Fitting an antibody to the helical face of a RelE/ParE family toxin

How does a binder grip a surface that is both charged and greasy? The site on this target, a type II toxin-antitoxin system RelE/ParE family toxin from Bacteroidota, is mostly helical and mixes lysines and arginines with leucines, isoleucines and aromatic rings. Its positive charges invite acidic partners, yet burying a charge costs it the water around it.

The target sequence is: MLYQVVWDIKAKESLRAIYLYIKEASPSAAIMVRKEILNLTASLQKMPERFSTETYLKGSNKEFRSVSLWSYKIIYRIHEQKVRILDIIHTKRNTALIEKLDF

The starting antibody Fv is: VH: EVQLLESGGGLVQPGGSLRLSCAASGFTLDDDDMMWVRQAPGKGLEWVSSISFKKGDTFYADTVKGRFTISRDNSKNTLYLQMNSLRAEDTAVYYCARDDFVDISYTFYWGQGTLVTVSS VL: QSALTQPASVSGSPGQSITISCTGTSSDVGGSYEASWYQQHPGKAPKLMIYDVSERPSGVSNRFSGSKSGNTASLTISGLQAEDEADYYCSSEAGSSRWVFGTGTKVTVL

The two are predicted to dock like this:
Amino acid sequence: MLYQVVWDIKAKESLRAIYLYIKEASPSAAIMVRKEILNLTASLQKMPERFSTETYLKGSNKEFRSVSLWSYKIIYRIHEQKVRILDIIHTKRNTALIEKLDF
Amino acid sequence: EVQLLESGGGLVQPGGSLRLSCAASGFTLDDDDMMWVRQAPGKGLEWVSSISFKKGDTFYADTVKGRFTISRDNSKNTLYLQMNSLRAEDTAVYYCARDDFVDISYTFYWGQGTLVTVSS
Amino acid sequence: QSALTQPASVSGSPGQSITISCTGTSSDVGGSYEASWYQQHPGKAPKLMIYDVSERPSGVSNRFSGSKSGNTASLTISGLQAEDEADYYCSSEAGSSRWVFGTGTKVTVL
Repeated sequence: MLYQVVWDIKAKESLRAIYLYIKEASPSAAIMVRKEILNLTASLQKMPERFSTETYLKGSNKEFRSVSLWSYKIIYRIHEQKVRILDIIHTKRNTALIEKLDF
Repeated sequence: EVQLLESGGGLVQPGGSLRLSCAASGFTLDDDDMMWVRQAPGKGLEWVSSISFKKGDTFYADTVKGRFTISRDNSKNTLYLQMNSLRAEDTAVYYCARDDFVDISYTFYWGQGTLVTVSS
Repeated sequence: QSALTQPASVSGSPGQSITISCTGTSSDVGGSYEASWYQQHPGKAPKLMIYDVSERPSGVSNRFSGSKSGNTASLTISGLQAEDEADYYCSSEAGSSRWVFGTGTKVTVL
């Protein structure tokens, strides 16, 4: 069963902010990070329920899930035959700063 | 499924005004960066103006700054280019273009264009 | 913002490879991996052939490849075919949500 992956505007804003932040130090790393996030979110077309639930989000009774890539956590929700990418958030460990040091 | 339809081109005298429209379907207009690109007859492509997704910051090529205004109407899902103080060198086919940042192919999607002719 | 510099024309025989250069500055091609190539046949809208320097959209032949070095992006067409005869334009992000296009190259298949 294939789900349609759709992006909320907040998630688009977050991805662009991540991209622009990394691009200041490394345009090639920025393209790579964007590509990795897009590949991971596209993979949610199949078996999107395989990742953990997030019951802590904002007073909603709706089931939210997350998947991590480096220091990023991608928040999404499954509804009917759609996977909705809701946001991408940073954890306290900033992978972009580590990549800057390796540059 | 995604379509961009430009309209509003035509013949206008120097110093005149035209308003171009770009009707979008298959996506919500303010979810993506949008732009106008033009091509004079027998010449290359020239970026004219952009409007950023959601926030709506506007940017202009130096050749049109102060004379052209990019805008959008989200209720009609339509992008506009208001062109004032038109000159002969503004004669071109005008294309509406979309930049979908979350598409892995990073595809600029283009309309078919509308011809603006500035001539006496 | 100055247009990116491309050769006015490039020609090759069927089956050969050709390369089109696109030279800018550190403010555009040199400072950005958002460089693209477009093919345009007469009377048609431009078609995206390469994005992000070297990526091909779905449906574009692997005969088309892109690269960059310093301030110069390059498009290579291998196995040249008659239908490749067209105008080719590069573009680059130029900072602050600005874009710049190349001067265009007419490709002739001999």

Numbering runs sequentially along each chain. Antibody residues are marked VH or VL, and unmarked residues belong to the toxin. Every structure and change in binding here is computed, and none is measured. Each trial modifies the baseline, the best design up to that point.

Problem 1. What does the replacement VL S32P do in CDR-L1?

Solution. Predicted binding is about the same. VL Ser32 has no lasting contact, whereas the proline rests against Pro27. Next door, however, VL Tyr33 leaves Pro27, Ser28 and Ile31 for Lys23, so gain and loss may cancel. The baseline stands.

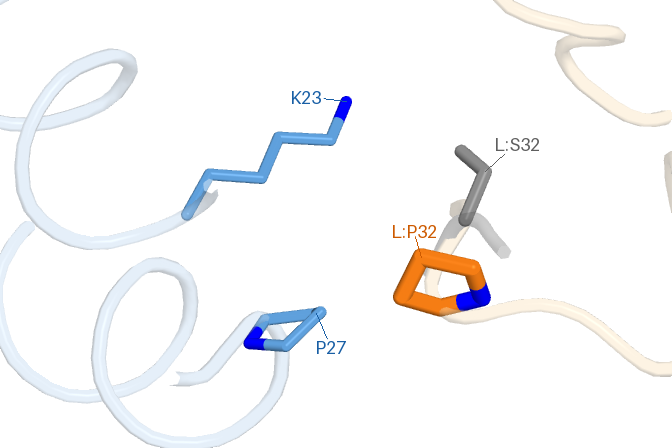
VL S32P near Lys23 and Pro27, with the old side chain in gray, the new in orange and the target's residues in blue. These views use one predicted model apiece and draw its polar contacts as dashes; the discussion ignores those that don't recur across predictions.

Problem 2. What follows from VH F101E and V102E in CDR-H3, together with VL E34Q in CDR-L1?

Solution. The variant is a far poorer predicted binder and cannot be placed reliably. In the baseline, VH Phe101 lies against Leu15, Arg16, Tyr19 and Arg34, and VH Val102 against Trp7 and Lys12. VL Glu34 hydrogen-bonds to Tyr19 and pairs with Lys23. Burying carboxylates in place of hydrocarbon is a plausible cause, though no replacement is isolated.

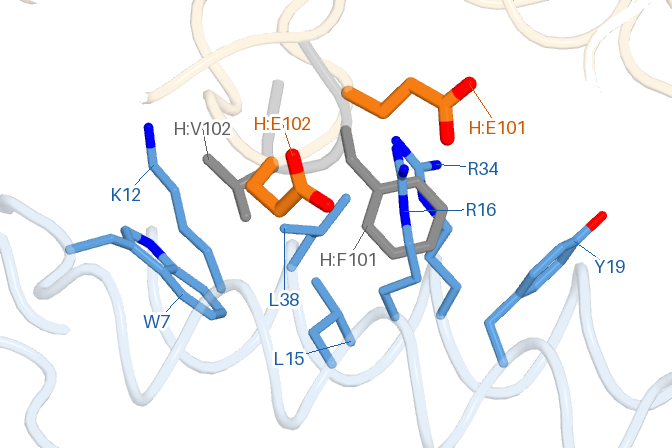
VH F101E and V102E with Trp7, Lys12, Leu15, Arg16, Tyr19, Arg34 and Leu38.

Problem 3. How does VH D103Y, in CDR-H3, fare alongside VL E34M?

Solution. The pair is predicted to impair binding severely, leaving no dependable model of the complex. VH Asp103 makes a backbone hydrogen bond with Arg34, which a bulky ring might disturb, and methionine cannot reproduce the polar bonds of VL Glu34. Either could contribute, and neither is kept.

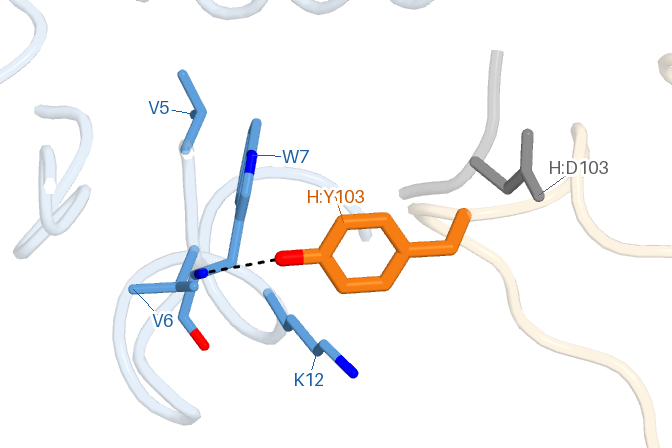
VH D103Y near Val5, Val6, Trp7 and Lys12.

Problem 4. What happens with VH Y106D, further along CDR-H3?

Solution. It is expected neither to help nor to hurt. The tyrosine leans on Arg34, while the shorter aspartate finds no regular partner, so that contact appears dispensable. We keep the starting design.

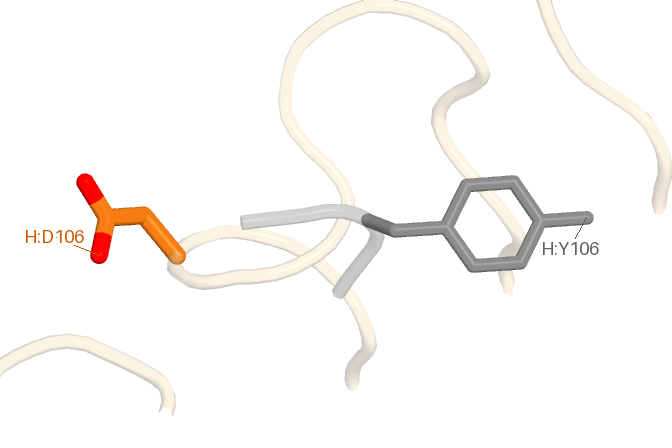
VH Y106D, with the old binder laid onto the new pose and no target residue near enough to draw.

Problem 5. What comes of VH D31E and D32N in CDR-H1?

Solution. This is a better predicted binder, and it becomes the baseline. VH Glu31 retains the aspartate's contact with Ile9 and backbone hydrogen bond with Lys12. Neutral VH Asn32 gives up the salt bridge to Lys12, which VH Asp100 takes over, while VH Phe101 loses its backbone hydrogen bond with Arg34. Perhaps the lysine is better served by its new partner, but the credit belongs to the pair of replacements.

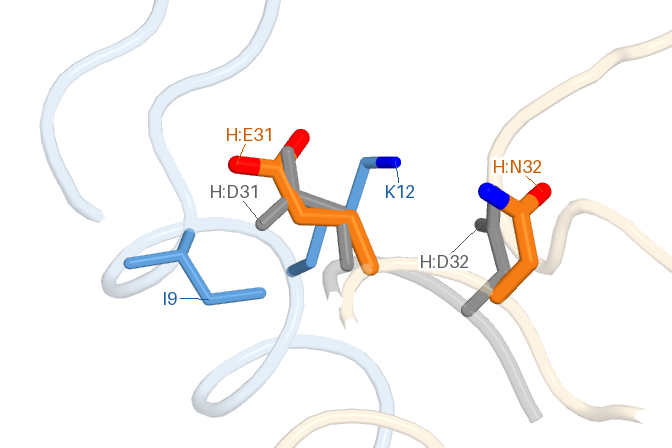
VH D31E and D32N beside Ile9 and Lys12.

Problem 6. How does the new baseline respond to VH F101A and V102I?

Solution. The combination is expected to hurt badly. Alanine abandons Leu15, Arg16 and Tyr19, merely grazing Arg34 and Leu38. Isoleucine keeps the valine's contacts with Trp7 and Lys12 but loses Leu38, and VH Asp100 lets go of Lys12. The space vacated by the ring is the likeliest cause, although the effects are not separated.

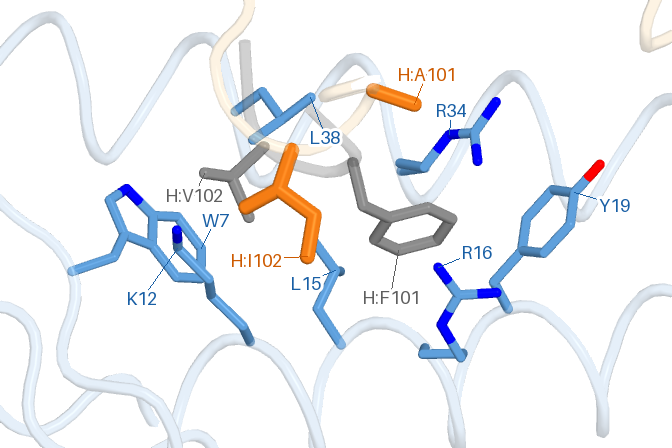
VH F101A and V102I among Trp7, Lys12, Leu15, Arg16, Tyr19, Arg34 and Leu38.

Problem 7. And what about VH F101I alone?

Solution. It is predicted to impair binding. Isoleucine still meets Leu15 and Arg16 but falls short of Tyr19 and Arg34. Being hydrophobic seems insufficient here: the reach and flat face of the ring probably matter too. VH Phe101 stays.

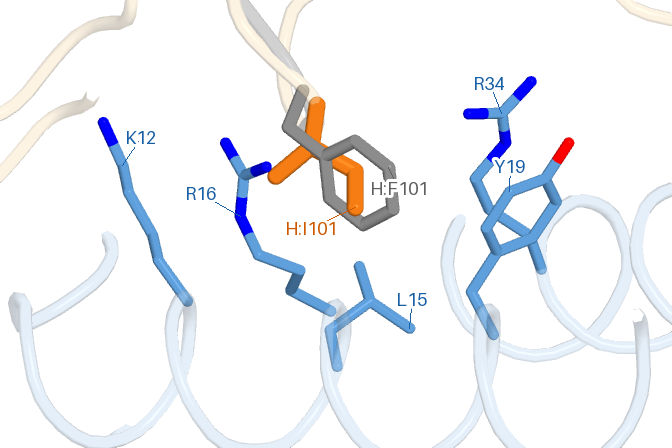
VH F101I with Lys12, Leu15, Arg16, Tyr19 and Arg34.

Problem 8. What is the effect of VH K54R in CDR-H2?

Solution. Predicted binding hardly moves, and the baseline is retained. The lysine touches Ile9 and Glu13. Arginine keeps Ile9 and forms a salt bridge with Glu13, but such a pair may earn little more than the cost of displacing water.

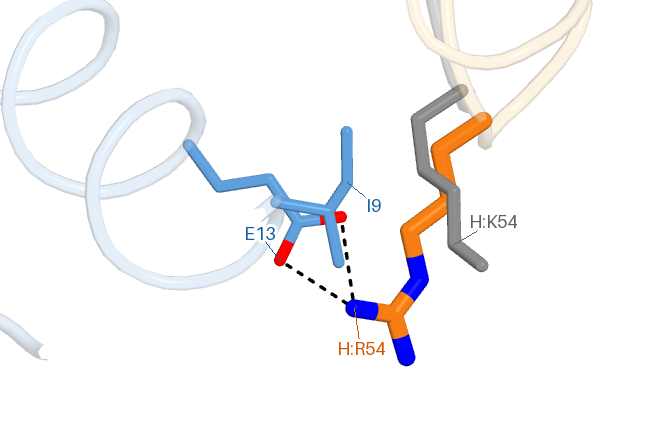
VH K54R beside Ile9 and Glu13.

Problem 9. Where does VH K54I lead when joined by VL D52Q and E55W in CDR-L2?

Solution. It leads to a much poorer predicted binder. VH Ile54 trades Ile9 and Glu13 for Arg16. VL Gln52 and VL Trp55 still touch Ile31 and Lys35 respectively, but the acids' salt bridges to Arg34 and Lys35 are gone. VL Glu34 also releases Lys23, and Lys12 switches from VH Asp100 to VH Glu31. New backbone hydrogen bonds with Arg34 do not rescue the variant, suggesting that the lost charge pairing matters collectively.

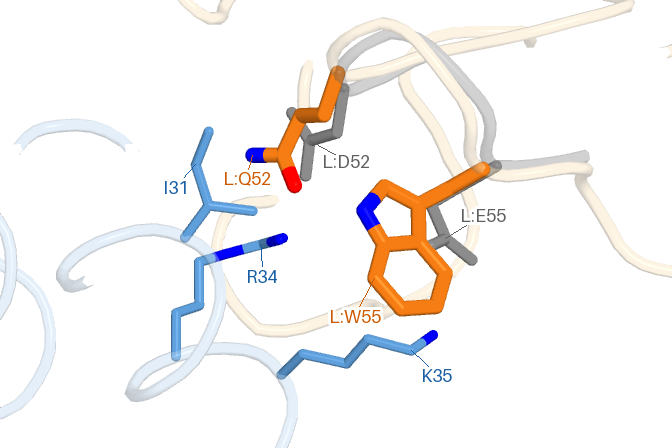
VL D52Q and E55W facing Ile31, Arg34 and Lys35.

Problem 10. What does VL E34Y do by itself?

Solution. It is predicted to improve binding and is carried forward. The glutamate's hydrogen bond to Tyr19 and salt bridge to Lys23 give way to a ring resting on Tyr19 and Ile31. VL Asp52 loses Ile31, while VH Phe101 regains its backbone hydrogen bond with Arg34. Covering this nonpolar patch apparently outweighs the polar bonds, which makes their loss alone a weak explanation for trials 2 and 3.

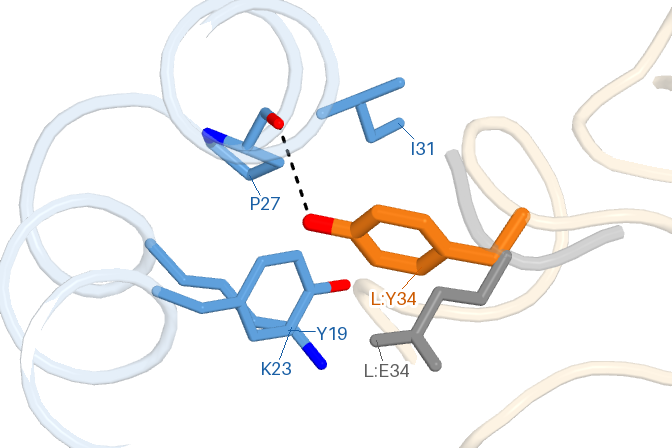
VL E34Y among Tyr19, Lys23, Pro27 and Ile31.

Problem 11. What is the net result of VH D33L in CDR-H1, VH I104M in CDR-H3 and VL Y33L in CDR-L1?

Solution. The variant is about as good a predicted binder as the baseline, which stays. VH Leu33 swaps a salt bridge with Arg16 for nonpolar contact. VH Met104 keeps Leu38 but loses Lys35, and VL Leu33 drops the tyrosine's faint contacts with Pro27 and Ile31. New backbone hydrogen bonds, from VH Lys55 to Glu13 and VH Asp100 to Lys12, may offset the losses.

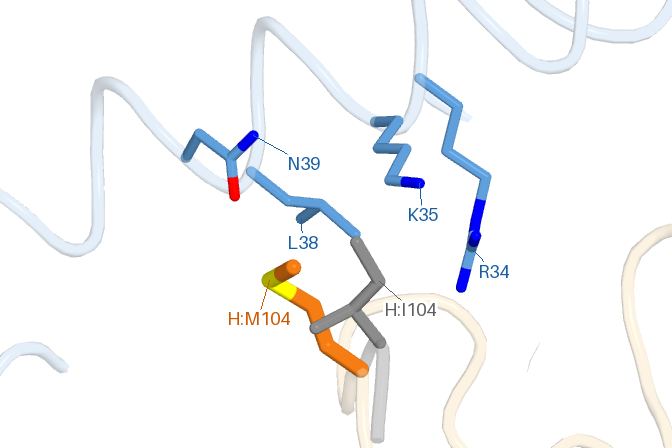
VH I104M near Arg34, Lys35, Leu38 and Asn39.

Problem 12. How do VH K54R, F101D and V102Q behave together?

Solution. They are expected to hurt greatly, and no trustworthy bound arrangement emerges. VH K54R made little difference earlier, so suspicion falls on the CDR-H3 pair. Both put polar groups where VH Phe101 and VH Val102 cover the surface around Leu15, Tyr19 and Trp7.

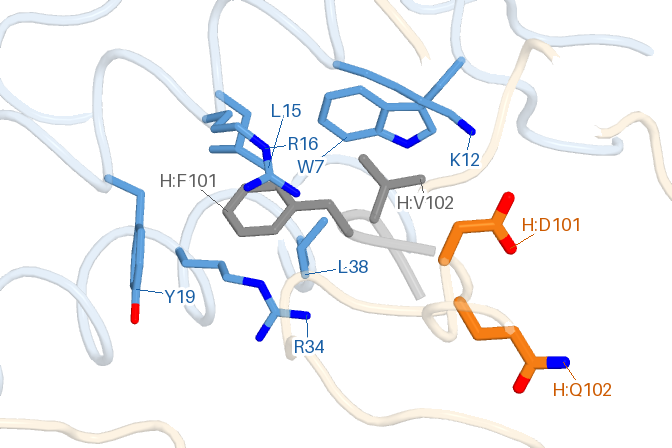
VH F101D and V102Q, laid onto the earlier design's pose, with Trp7, Lys12, Leu15, Arg16, Tyr19, Arg34 and Leu38.

Problem 13. What about VH E31D and V102D with VL D52Q?

Solution. A far poorer predicted binder results, with its position on the toxin uncertain. VH Asp31 has already made the same contacts as the glutamate, and VL Asp52 now just leans on Lys35. The likeliest burden is therefore a carboxylate where VH Val102 meets Trp7, even with Lys12 nearby, though this remains an inference.

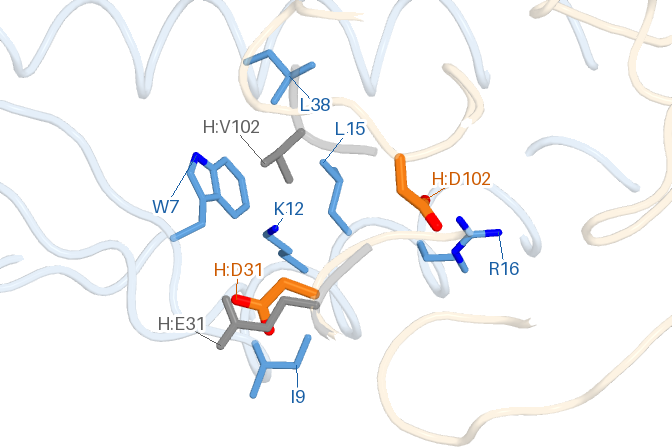
VH V102D and E31D, laid onto the earlier design's pose, near Trp7, Ile9, Lys12, Leu15, Arg16 and Leu38.

Problem 14. What follows from VH K54Y, VH F108M in CDR-H3 and VL S96D in CDR-L3?

Solution. Together they are expected to help, and all enter the baseline. Where the lysine touches only Ile9, VH Tyr54 stretches along the helix over Glu13, Arg16, Ala17 and Leu20. VH residue 108 has no lasting contact in either form, and VL Asp96 forfeits the serine's hydrogen bond to Arg16. Elsewhere VH Ile104 gains Asn39, and VL Glu93 releases Lys23. The ring's broad coverage is an attractive explanation, but it is not tested alone.

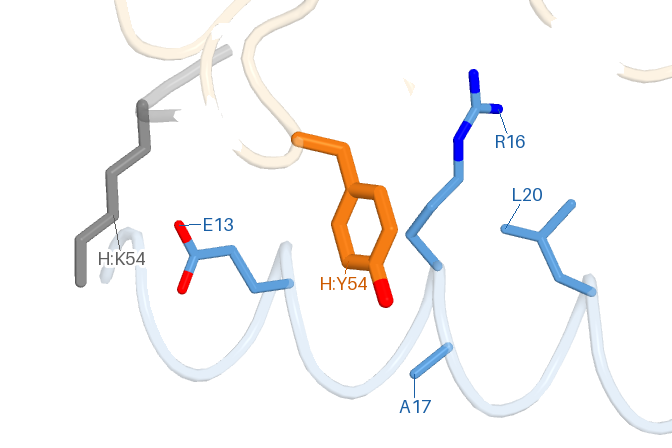
VH K54Y with Glu13, Arg16, Ala17 and Leu20, the old binder laid onto the new pose.

Problem 15. What do VL Y33S, Y34F and D52N do?

Solution. The set is predicted to impair binding and is dropped. VL Tyr33 now rests on Ser28 and Ile31, whereas serine only brushes Ile31. VL Asn52 loses the aspartate's weak contacts with Ile31 and Arg34. Yet VL Phe34 sits more firmly on Tyr19 and Ile31 than the tyrosine does in this baseline, so the contacts only partly explain the decline.

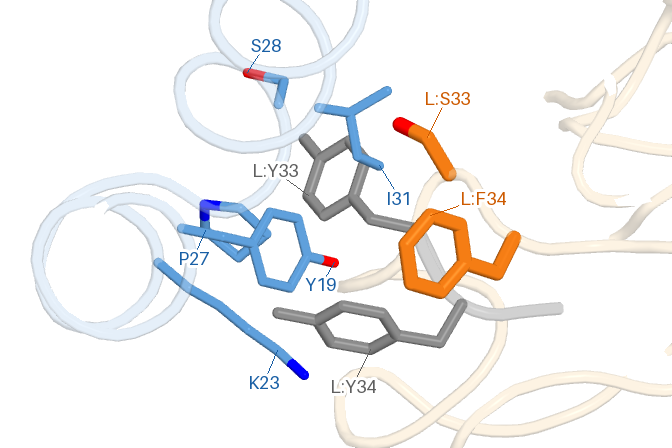
VL Y33S and Y34F with Tyr19, Lys23, Pro27, Ser28 and Ile31.

Problem 16. How does VH D33E combine with VH F101R?

Solution. The result is a much poorer predicted binder with no convincing placement. Glutamate preserves the charge that pairs VH Asp33 with Arg16, though it is longer. Arginine removes the ring and would bring a positive charge between Arg16 and Arg34, making it the stronger suspect.

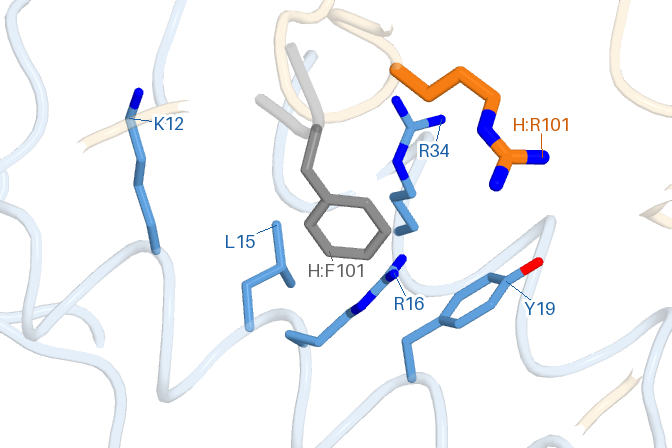
VH F101R, laid onto the earlier design's pose, among Lys12, Leu15, Arg16, Tyr19 and Arg34.

Problem 17. What does VH D33W do alone?

Solution. It is expected to hurt severely, and the complex cannot be modelled with confidence. Tryptophan cannot form the salt bridge to Arg16. However, leucine also lacks that bridge and is tolerated within the combination of trial 11, so the indole's bulk may be the greater difficulty.

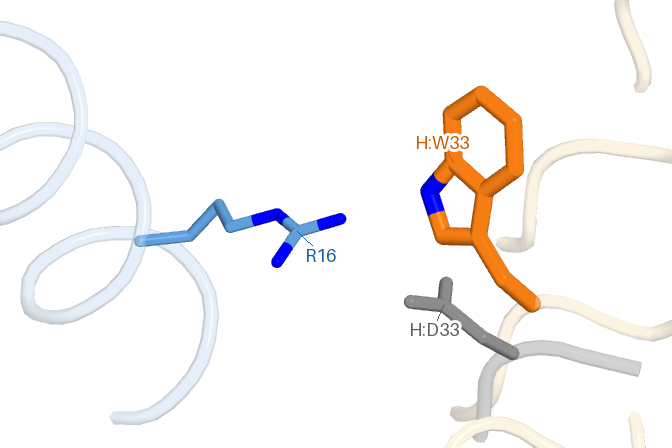
VH D33W beside Arg16, laid onto the earlier design's pose.

The best design is thus that of trial 14, carrying VH D31E, D32N, K54Y and F108M with VL E34Y and S96D. It is a far better predicted binder than the start, and its interface is modelled with confidence.

Its sequence is: VH: EVQLLESGGGLVQPGGSLRLSCAASGFTLDENDMMWVRQAPGKGLEWVSSISFYKGDTFYADTVKGRFTISRDNSKNTLYLQMNSLRAEDTAVYYCARDDFVDISYTMYWGQGTLVTVSS VL: QSALTQPASVSGSPGQSITISCTGTSSDVGGSYYASWYQQHPGKAPKLMIYDVSERPSGVSNRFSGSKSGNTASLTISGLQAEDEADYYCSSEAGDSRWVFGTGTKVTVL

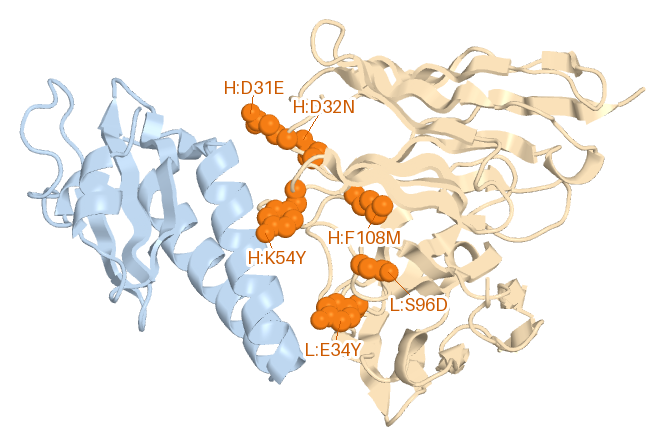
The whole final complex, with the target in pale blue, the binder in pale orange and side chains that differ from the start as orange spheres.

What, then, does this target want? The predictions favor a hydrophobic core in CDR-H3: phenylalanine at VH 101 against Leu15, Arg16, Tyr19 and Arg34, valine at VH 102 by Trp7, and an aliphatic side chain at VH 104 on Leu38. Around it they favor aromatic rings, with VH Phe53 and VH Tyr54 along the helix bearing Glu13 and Arg16, and tyrosines at VL 33 and 34 near Ile31 and Tyr19. Acids border these contacts, pairing VH Asp100 with Lys12, VH Asp33 with Arg16 and VL Glu55 with Lys35, while VH Glu31 covers Ile9.

The predictions argue against shrinking VH 101, putting polar or charged groups at VH 101 and 102, crowding VH 33, or stripping the acids from CDR-L2, although several of these warnings rest on combined replacements. On this basic surface, they favor charge where it can pair and nonpolar cover where the toxin offers hydrocarbon.